# Side-chain changes in a minibinder against a Ponticaulis Sel1 repeat protein

The target was a Sel1 repeat family protein from Ponticaulis.

Target sequence: MNEAQALFETARRIAAVAESEEELTTAAGLMRQSAELGHGAAAGAFGTMVMRGQGVASDPELALRYWTQAALDGADADSAFRLGMACRDGLICTQDLAAALAWFLLARDLLHDVVLPDIDSLQYEMDEATRAEAYSLYDHLRENSEHLR

Starting binder sequence: MSKKKYKVVLVINESNGKAYIDVYVKFEDSDDEDDWHLVYDSSYRGGLDAEEVEELVGEEENEKVLDEDEAKELIEKLRKLK

Modelled complex:
């Protein structure tokens, strides 16, 4: 077991049974360390803790950066899915339906045998120009994905 | 064809009154305990109102396993909260 994986598993165990902010702070610190060593799921998990203010101060912009790292460098489909939802709703960032579709398409590629109805429903809302923009961005995301290119 | 099971994870933050709910899917024939994939996420929305979610989900533990029909019904109800 490499160091990044061991940190991730320890952080996950602590978070699962945490009953205090101090325990959550410990889990968040270990999750961040695992992410810094290149662990994709840990980057996604830390981003989610940052989004929710669990053991760290809430910081939506930082959370989006960690989710992006997790999706592109770590092959973390959950982070790609969260980015798609964030771009679609526009509550923590400016709404961008092309980016939302691009992230959902990336998430689909990282997920085997799982249907994402969000792709079809989102495309119904789009005009042709926005859909073309989404596929262009999706191509770019794939080119920058360490695991899909 | 319906060889999927779903996991609902609920986190309630009492200090801000928000509930964060994730729904994951896994194929029942998967050997990997970590082979859960996210199919619903509320956290990017700033969370959901904790009282409304508790009325919908009940007093259950922070994790609950559902079959496909139960999960689809829950996700549909959660989307109607907004």
């Amino acid at each position: 077991m490499n160091e990044a994986q061991a940190l991730f598993e320890t952080a996950r165990r602590i978070a699962a049974v945490a009953e205090s902010e101090e325990e959550l702070t410990t889990a968040a610190g270990l999750m961040r360390q695992s992410a810094e060593l290149g662990h994709g799921a840990a980057a996604g998990a830390f981003g989610t803790m940052v989004m929710r203010g669990q053991g760290v101060a809430s910081d939506p912009e930082l959370a989006l950066r960690y989710w992006t790292q997790a999706a592109l460098d770590g092959a973390d489909a959950d982070s790609a899915f969260r980015l798609g939802m964030a771009c679609r709703d526009g509550l923590i960032c400016t709404q961008d339906l092309a980016a939302a579709l691009a992230w959902f398409l990336l998430a689909r590629d990282l997920l085997h045998d799982v249907v994402l109805p969000d792709i079809d429903s989102l495309q119904y809302e789009m005009d042709e120009a926005t859909r073309a923009e989404a596929y262009s961005l999706y191509d770019h995301l794939r080119e920058n994905s360490e695991h899909l290119r | 064809m319906s060889k999927k099971k779903y996991k609902v994870v609920l986190v309630i933050n009492e200090s801000n009154g928000k509930a964060y709910i994730d729904v994951y899917v896994k194929f029942e024939d998967s050997d990997d305990e970590d082979d859960w994939h996210l199919v619903y996420d509320s956290s990017y929305r700033g969370g959901l109102d904790a009282e409304e979610v508790e009325e919908l989900v009940g007093e259950e533990e922070n994790e609950k396993v559902l079959d496909e029909d139960e999960a689809k019904e829950l996700i549909e109800k959660l989307r109607k909260l907004k």

All structures and binding outcomes were computed, and none was measured.

## R45K

The first variant changed binder loop residue R45, which lay against target L91, to lysine. On this prediction, R45K would strengthen binding, and it became the current lead. K45 only grazed L91, while binder Y40 settled against target M85, so the benefit may have been indirect.

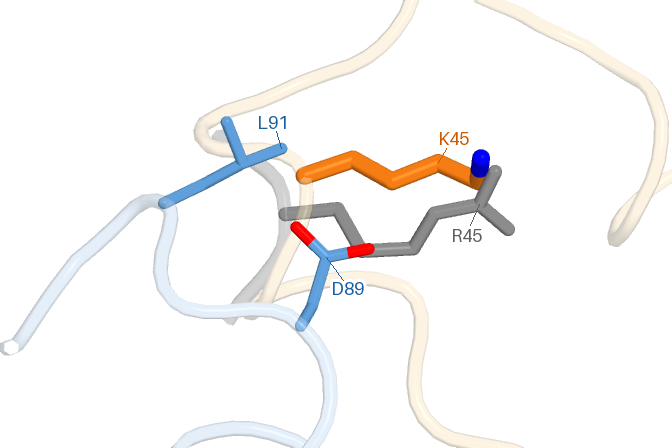
R45K near target D89 and L91, with the old side chain gray, the new one orange and target residues blue. Here and below, any dashes link polar atoms that lie close in one sampled model; the text counts only contacts that most of the models share.

## Y20I+S43Q

Binder Y20, on strand 2, rested against target R52, to which binder loop residue S43 hydrogen-bonded. With Y20I+S43Q, the binder was predicted to rank far below the current lead. No reliable pose emerged; disturbing two partners of R52 was a possible cause.

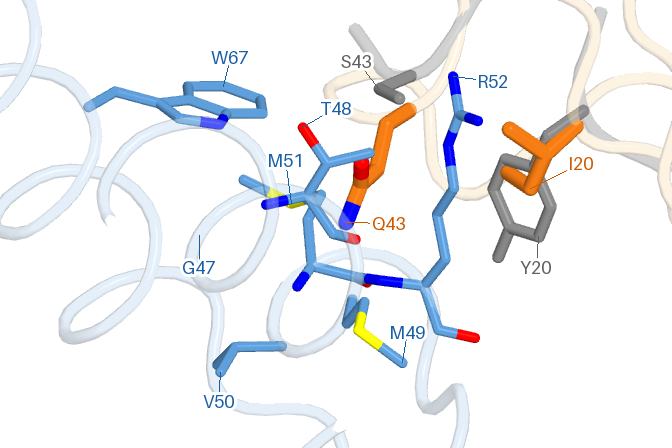
Y20I+S43Q laid onto the earlier pose, near target M51, R52 and W67.

## Y20V+Y44D

Binder Y20 contacted target R52, while loop residue Y44 lay against target M85 and hydrogen-bonded to D89. The binder carrying Y20V+Y44D greatly underperformed the current lead in predicted binding. It could not be placed with confidence, and either the lost ring at 20 or an acid near D89 might have been responsible.

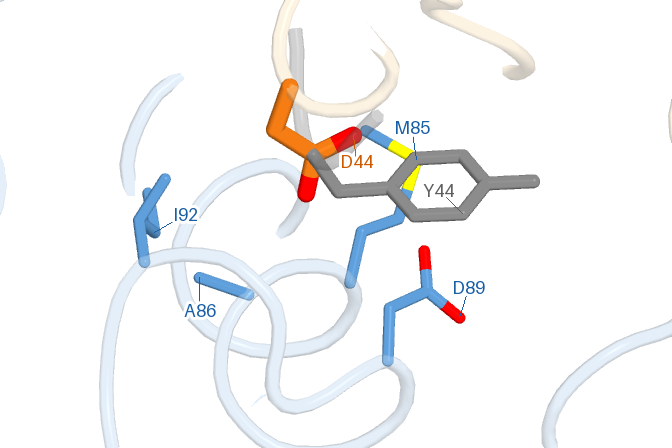
Y44D near target M85, A86 and D89.

## Y40M

Binder Y40, on strand 3, leaned on target M85. When Y40M was assessed, the modelled binder underperformed the current lead. M40 only brushed target F81, and a salt bridge formed between binder K45 and target D89 as one between binder D34 and target R12 disappeared. A flexible chain probably covered M85 less well than the ring.

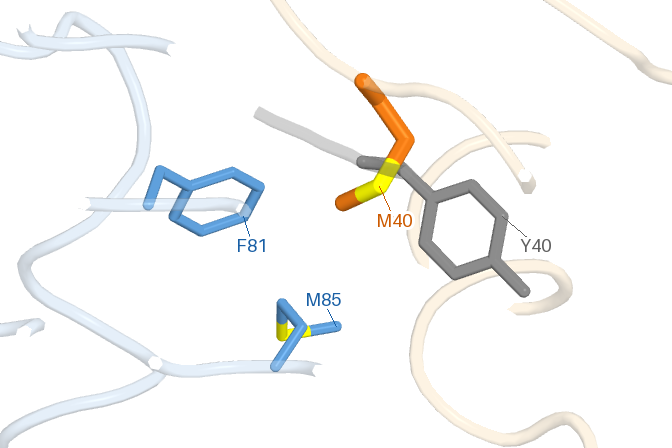
Y40M beside target F81 and M85.

## D22F

Binder D22, on strand 2, formed salt bridges with target R52 and R82. D22F made predicted binding much weaker. The model found no dependable pose, plausibly because phenylalanine could not balance the charge of the two arginines.

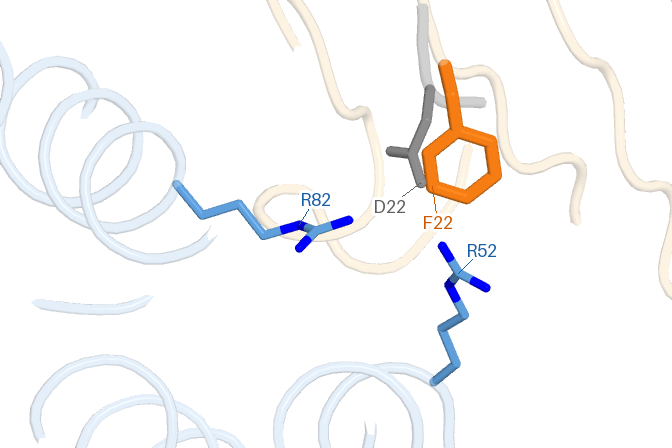
D22F beside target R52 and R82.

## H37E+Y44D

Binder H37, on strand 3, touched target L111, and binder Y44 contacted target M85 and D89. The H37E+Y44D variant's computed binding fell far short of the current lead's. E37 met target H112 and hydrogen-bonded to the D113 backbone, while D44 lay against target M85 and A86. The new carboxylates sat near target D113 and D89, respectively, suggesting that repulsion outweighed the added contacts.

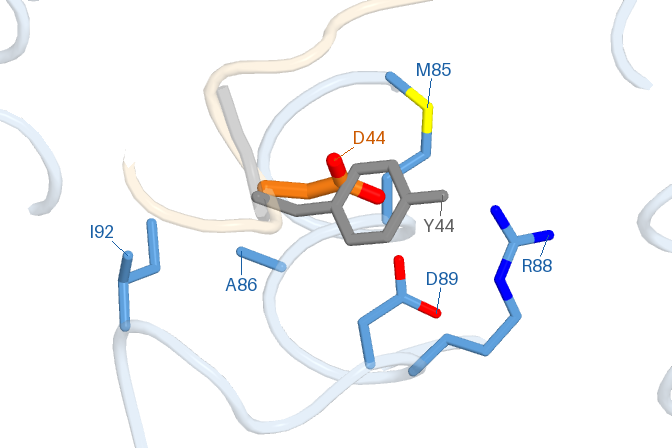
Y44D among target M85, A86, R88 and D89.

## Y44S+K45L

In the binder loop, Y44 engaged target M85 and D89, while K45 scarcely reached target L91. On this prediction, Y44S+K45L would make binding stronger, and both changes were carried forward. S44 kept the tyrosine's contacts, including the hydrogen bond to D89, and L45 lightly touched D89 and L91. A small hydroxyl side chain apparently sufficed, although the contacts did not explain the gain.

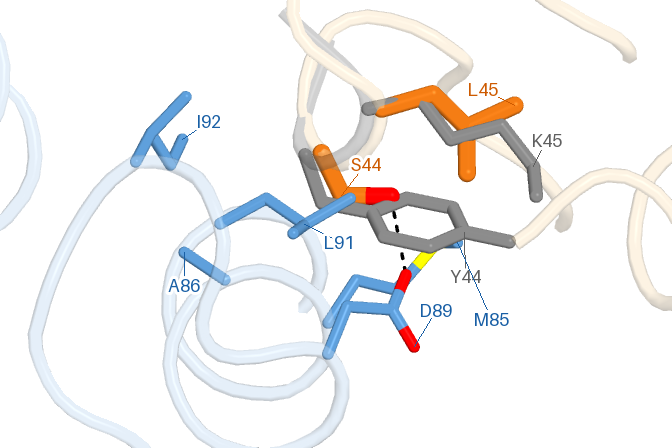
Y44S+K45L near target M85, D89 and L91.

## D22L

Leucine replaced binder D22, the salt-bridge partner of target R52 and R82. With D22L, the binder was expected to rank far below the current lead. L22 hardly touched either arginine, and binder V11 and N13 lost contacts with target Q54 and G53. Together with D22F, this pointed to a need for negative charge here.

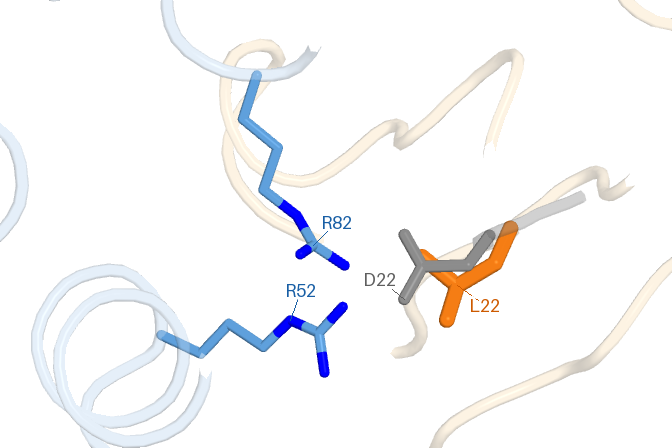
D22L beside target R52 and R82.

## H37E+S44D

Binder H37 now lay against target L111 and V114, and binder S44 contacted target M85 and D89. Carrying H37E+S44D, the binder was predicted to bind far less well than the current lead. E37 hydrogen-bonded to the target backbone at D113 and V114, and D44 shifted to target L91. The new acids again approached target D113 and D89, making repulsion likely, though neither change was tested alone.

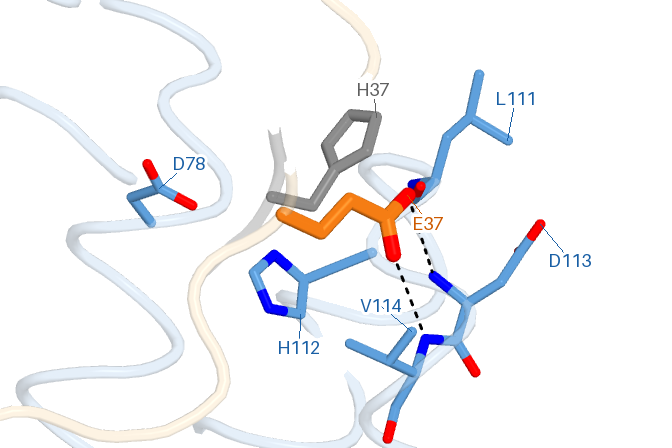
H37E near target L111, H112, D113 and V114.

## S43A

Binder S43 hydrogen-bonded from the loop to target R52. Assessed computationally, S43A underperformed the current lead. A43 nestled against target M51 and W67, but the hydrogen bond was gone, as were the bridge from binder D41 to R52 and the contact of binder Y40 with target M85. The new packing apparently did not repay those losses.

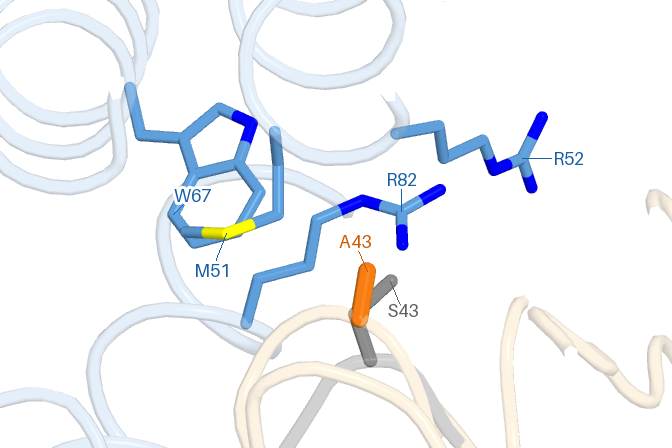
S43A among target M51, R52, W67 and R82.

## Y40L

Leucine replaced binder Y40, whose ring covered target M85. Y40L weakened predicted binding. L40 only skimmed target F81 and M85, and binder N13 lost its hydrogen bonds to the target backbone, although other contacts formed. Like methionine, leucine seemed to offer hydrophobicity without the ring's reach.

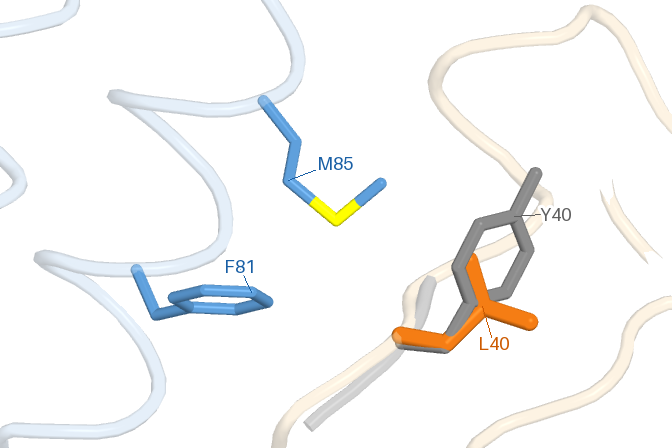
Y40L beside target F81 and M85.

## V39A+Y40N

On binder strand 3, V39 lightly touched target F81 and V114, and Y40 rested on target M85. The V39A+Y40N variant's modelled binding lay far below that of the current lead. A39 remained peripheral, N40 hardly reached F81 or M85, and binder H37 lost V114. This fitted a preference for a ring at 40, though alanine's low strand propensity may have contributed.

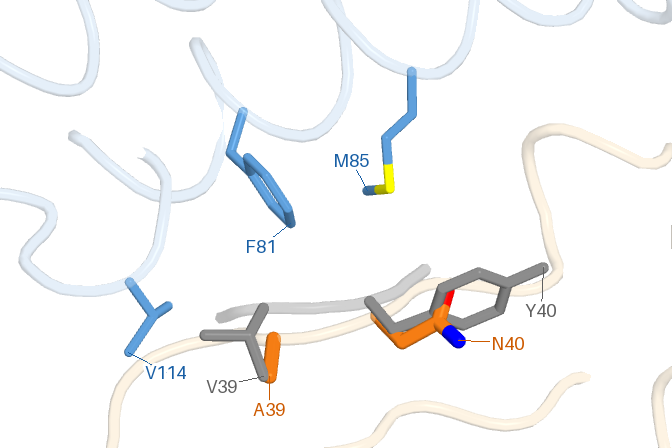
V39A+Y40N near target F81, M85 and V114.

## L38M

Binder L38, on strand 3, sat against target D78, F81 and R82, with a backbone hydrogen bond to D78. On this prediction, L38M would make binding weaker. M38 kept that bond and added one to target H112, but no longer packed against D78, and binder D22 lost its bridge to R82. Branched leucine may have held this region in better order.

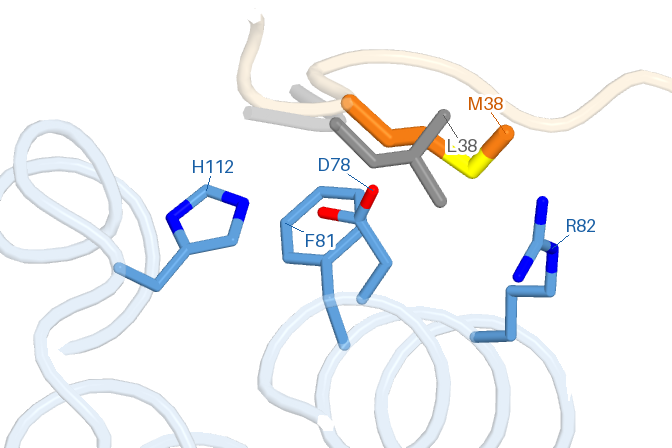
L38M among target D78, F81, R82 and H112.

## V39E+D41E

Binder V39 grazed target F81 and V114, while D41, on the same strand, formed salt bridges with target R52 and R82. With V39E+D41E, the binder was predicted to rank far below the current lead. E41 retained both bridges and E39 made little contact, so the contacts left the decline unexplained.

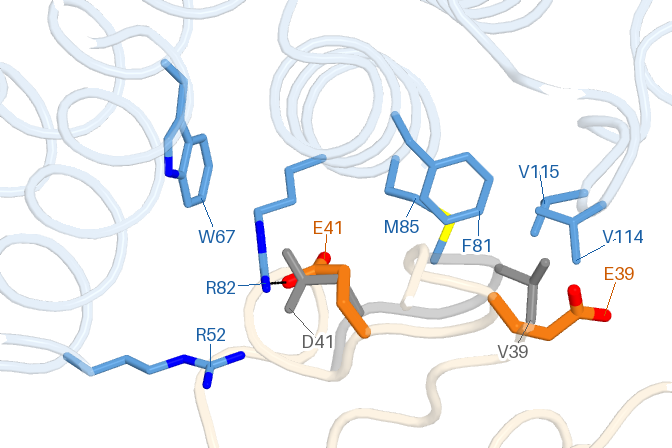
V39E+D41E near target R52, F81, R82 and V115.

## F27N+D41H

Binder loop residue F27 made marginal contact with target V114, and binder D41 paired with target R52 and R82. The binder carrying F27N+D41H outperformed the current lead in predicted binding and replaced it. N27 had no steady target contact. H41 gave up the salt bridges but fitted against target W67, R82 and M85, hydrogen-bonding to R82 and its backbone, while binder S43 moved from R52 to target M51. A polar ring may have suited this partly hydrophobic site, but neither change was isolated.

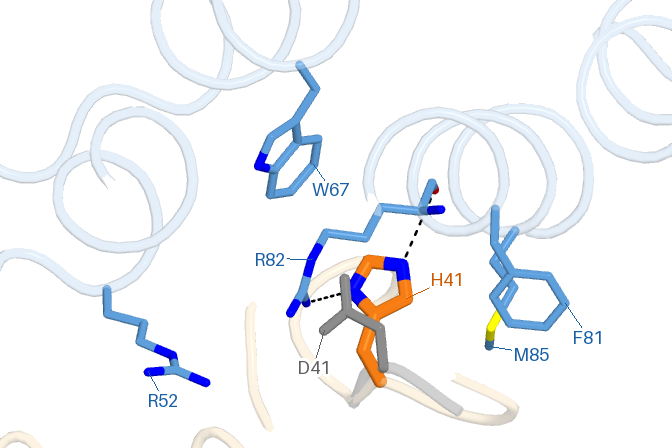
D41H among target R52, W67, R82 and M85.

## Y40M+L45K

Binder Y40 contacted target M85, and binder L45 now lay against target D89 and L91. When Y40M+L45K was assessed, the modelled binder greatly underperformed the current lead. No trustworthy pose was obtained. Y40M had already been unfavorable alone, and removing the leucine's packing may have added to the cost.

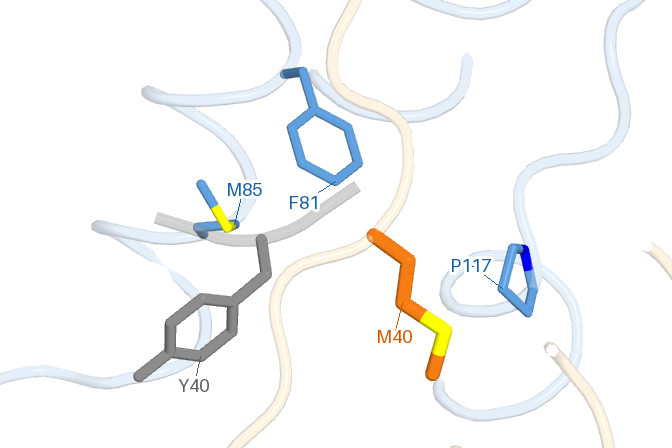
Y40M near target F81, M85 and P117.

## N13D+H41R

Binder N13, on strand 1, hydrogen-bonded to the backbone of target R52, and binder H41 sat among target W67, R82 and M85. N13D+H41R made computed binding much weaker. The pose was uncertain; an arginine beside target R52 and R82 could have been repelled, but an effect of N13D could not be excluded.

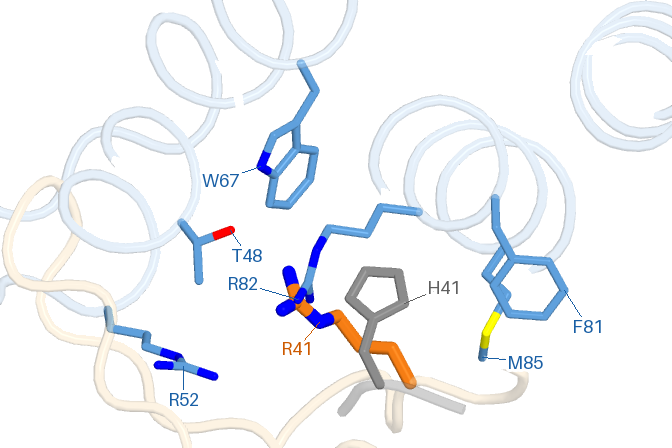
H41R laid onto the earlier pose, near target R52, W67, R82 and M85.

## Y20A+V39H

Binder Y20 leaned on target R52, and binder V39 just reached target F81. The Y20A+V39H variant's predicted binding fell far behind the current lead's. Like the other variants lacking Y20, it had no reliable pose, suggesting that the ring mattered, although each carried a second change.

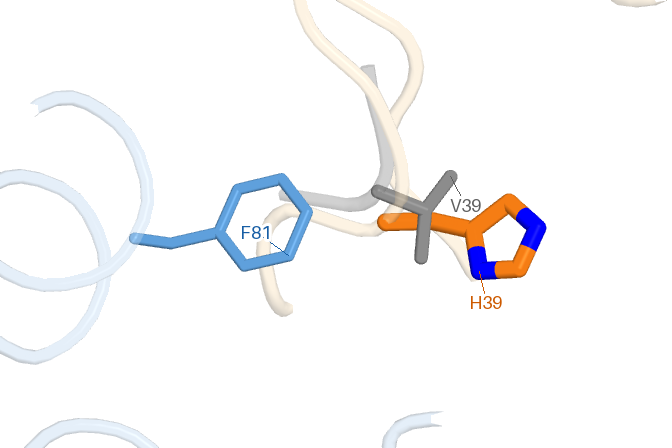
V39H laid onto the earlier pose, beside target F81.

## F27N+D41H+Y44S+R45L

The best design combined these four changes, reaching L45 by way of lysine. It ranked far above the starting binder in predicted binding, and its interface was modelled with confidence.

Final binder sequence: MSKKKYKVVLVINESNGKAYIDVYVKNEDSDDEDDWHLVYHSSSLGGLDAEEVEELVGEEENEKVLDEDEAKELIEKLRKLK

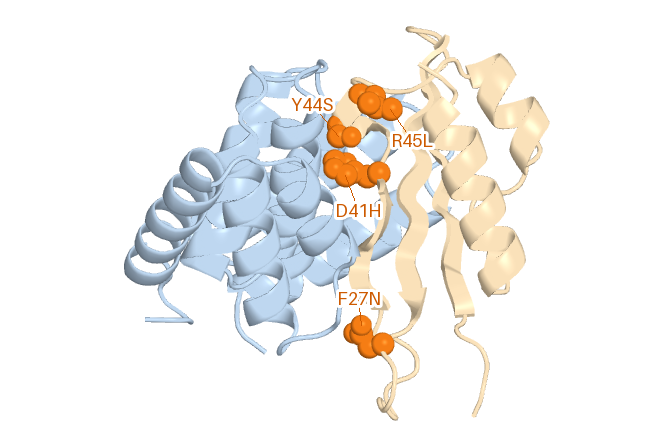
The final complex, with the target pale blue, the binder pale orange and side chains differing from the start as orange spheres.

The predictions favored a binder organized around target R52 and R82 and the nearby hydrophobic residues W67, F81 and M85. The clearest preferences, supported by single changes, were for an acid at binder position 22 to pair with both arginines, leucine at 38 against target D78, F81 and R82, and tyrosine at 40 over M85. Serine was preferred to alanine at 43, at least while binder D41 was present.

Paired changes gave less direct support for tyrosine at binder position 20 against target R52, histidine at 37 against L111 and V114, and histidine at 41 among W67, R82 and M85. In the binder loop, they favored a small neutral hydrogen-bonding residue at 44 for target D89, alongside leucine at 45 near L91. The predictions disfavored hydrophobic replacements at 22, nonaromatic side chains at 40, and acids placed together at 37 and 44, where the target already presented D113 and D89.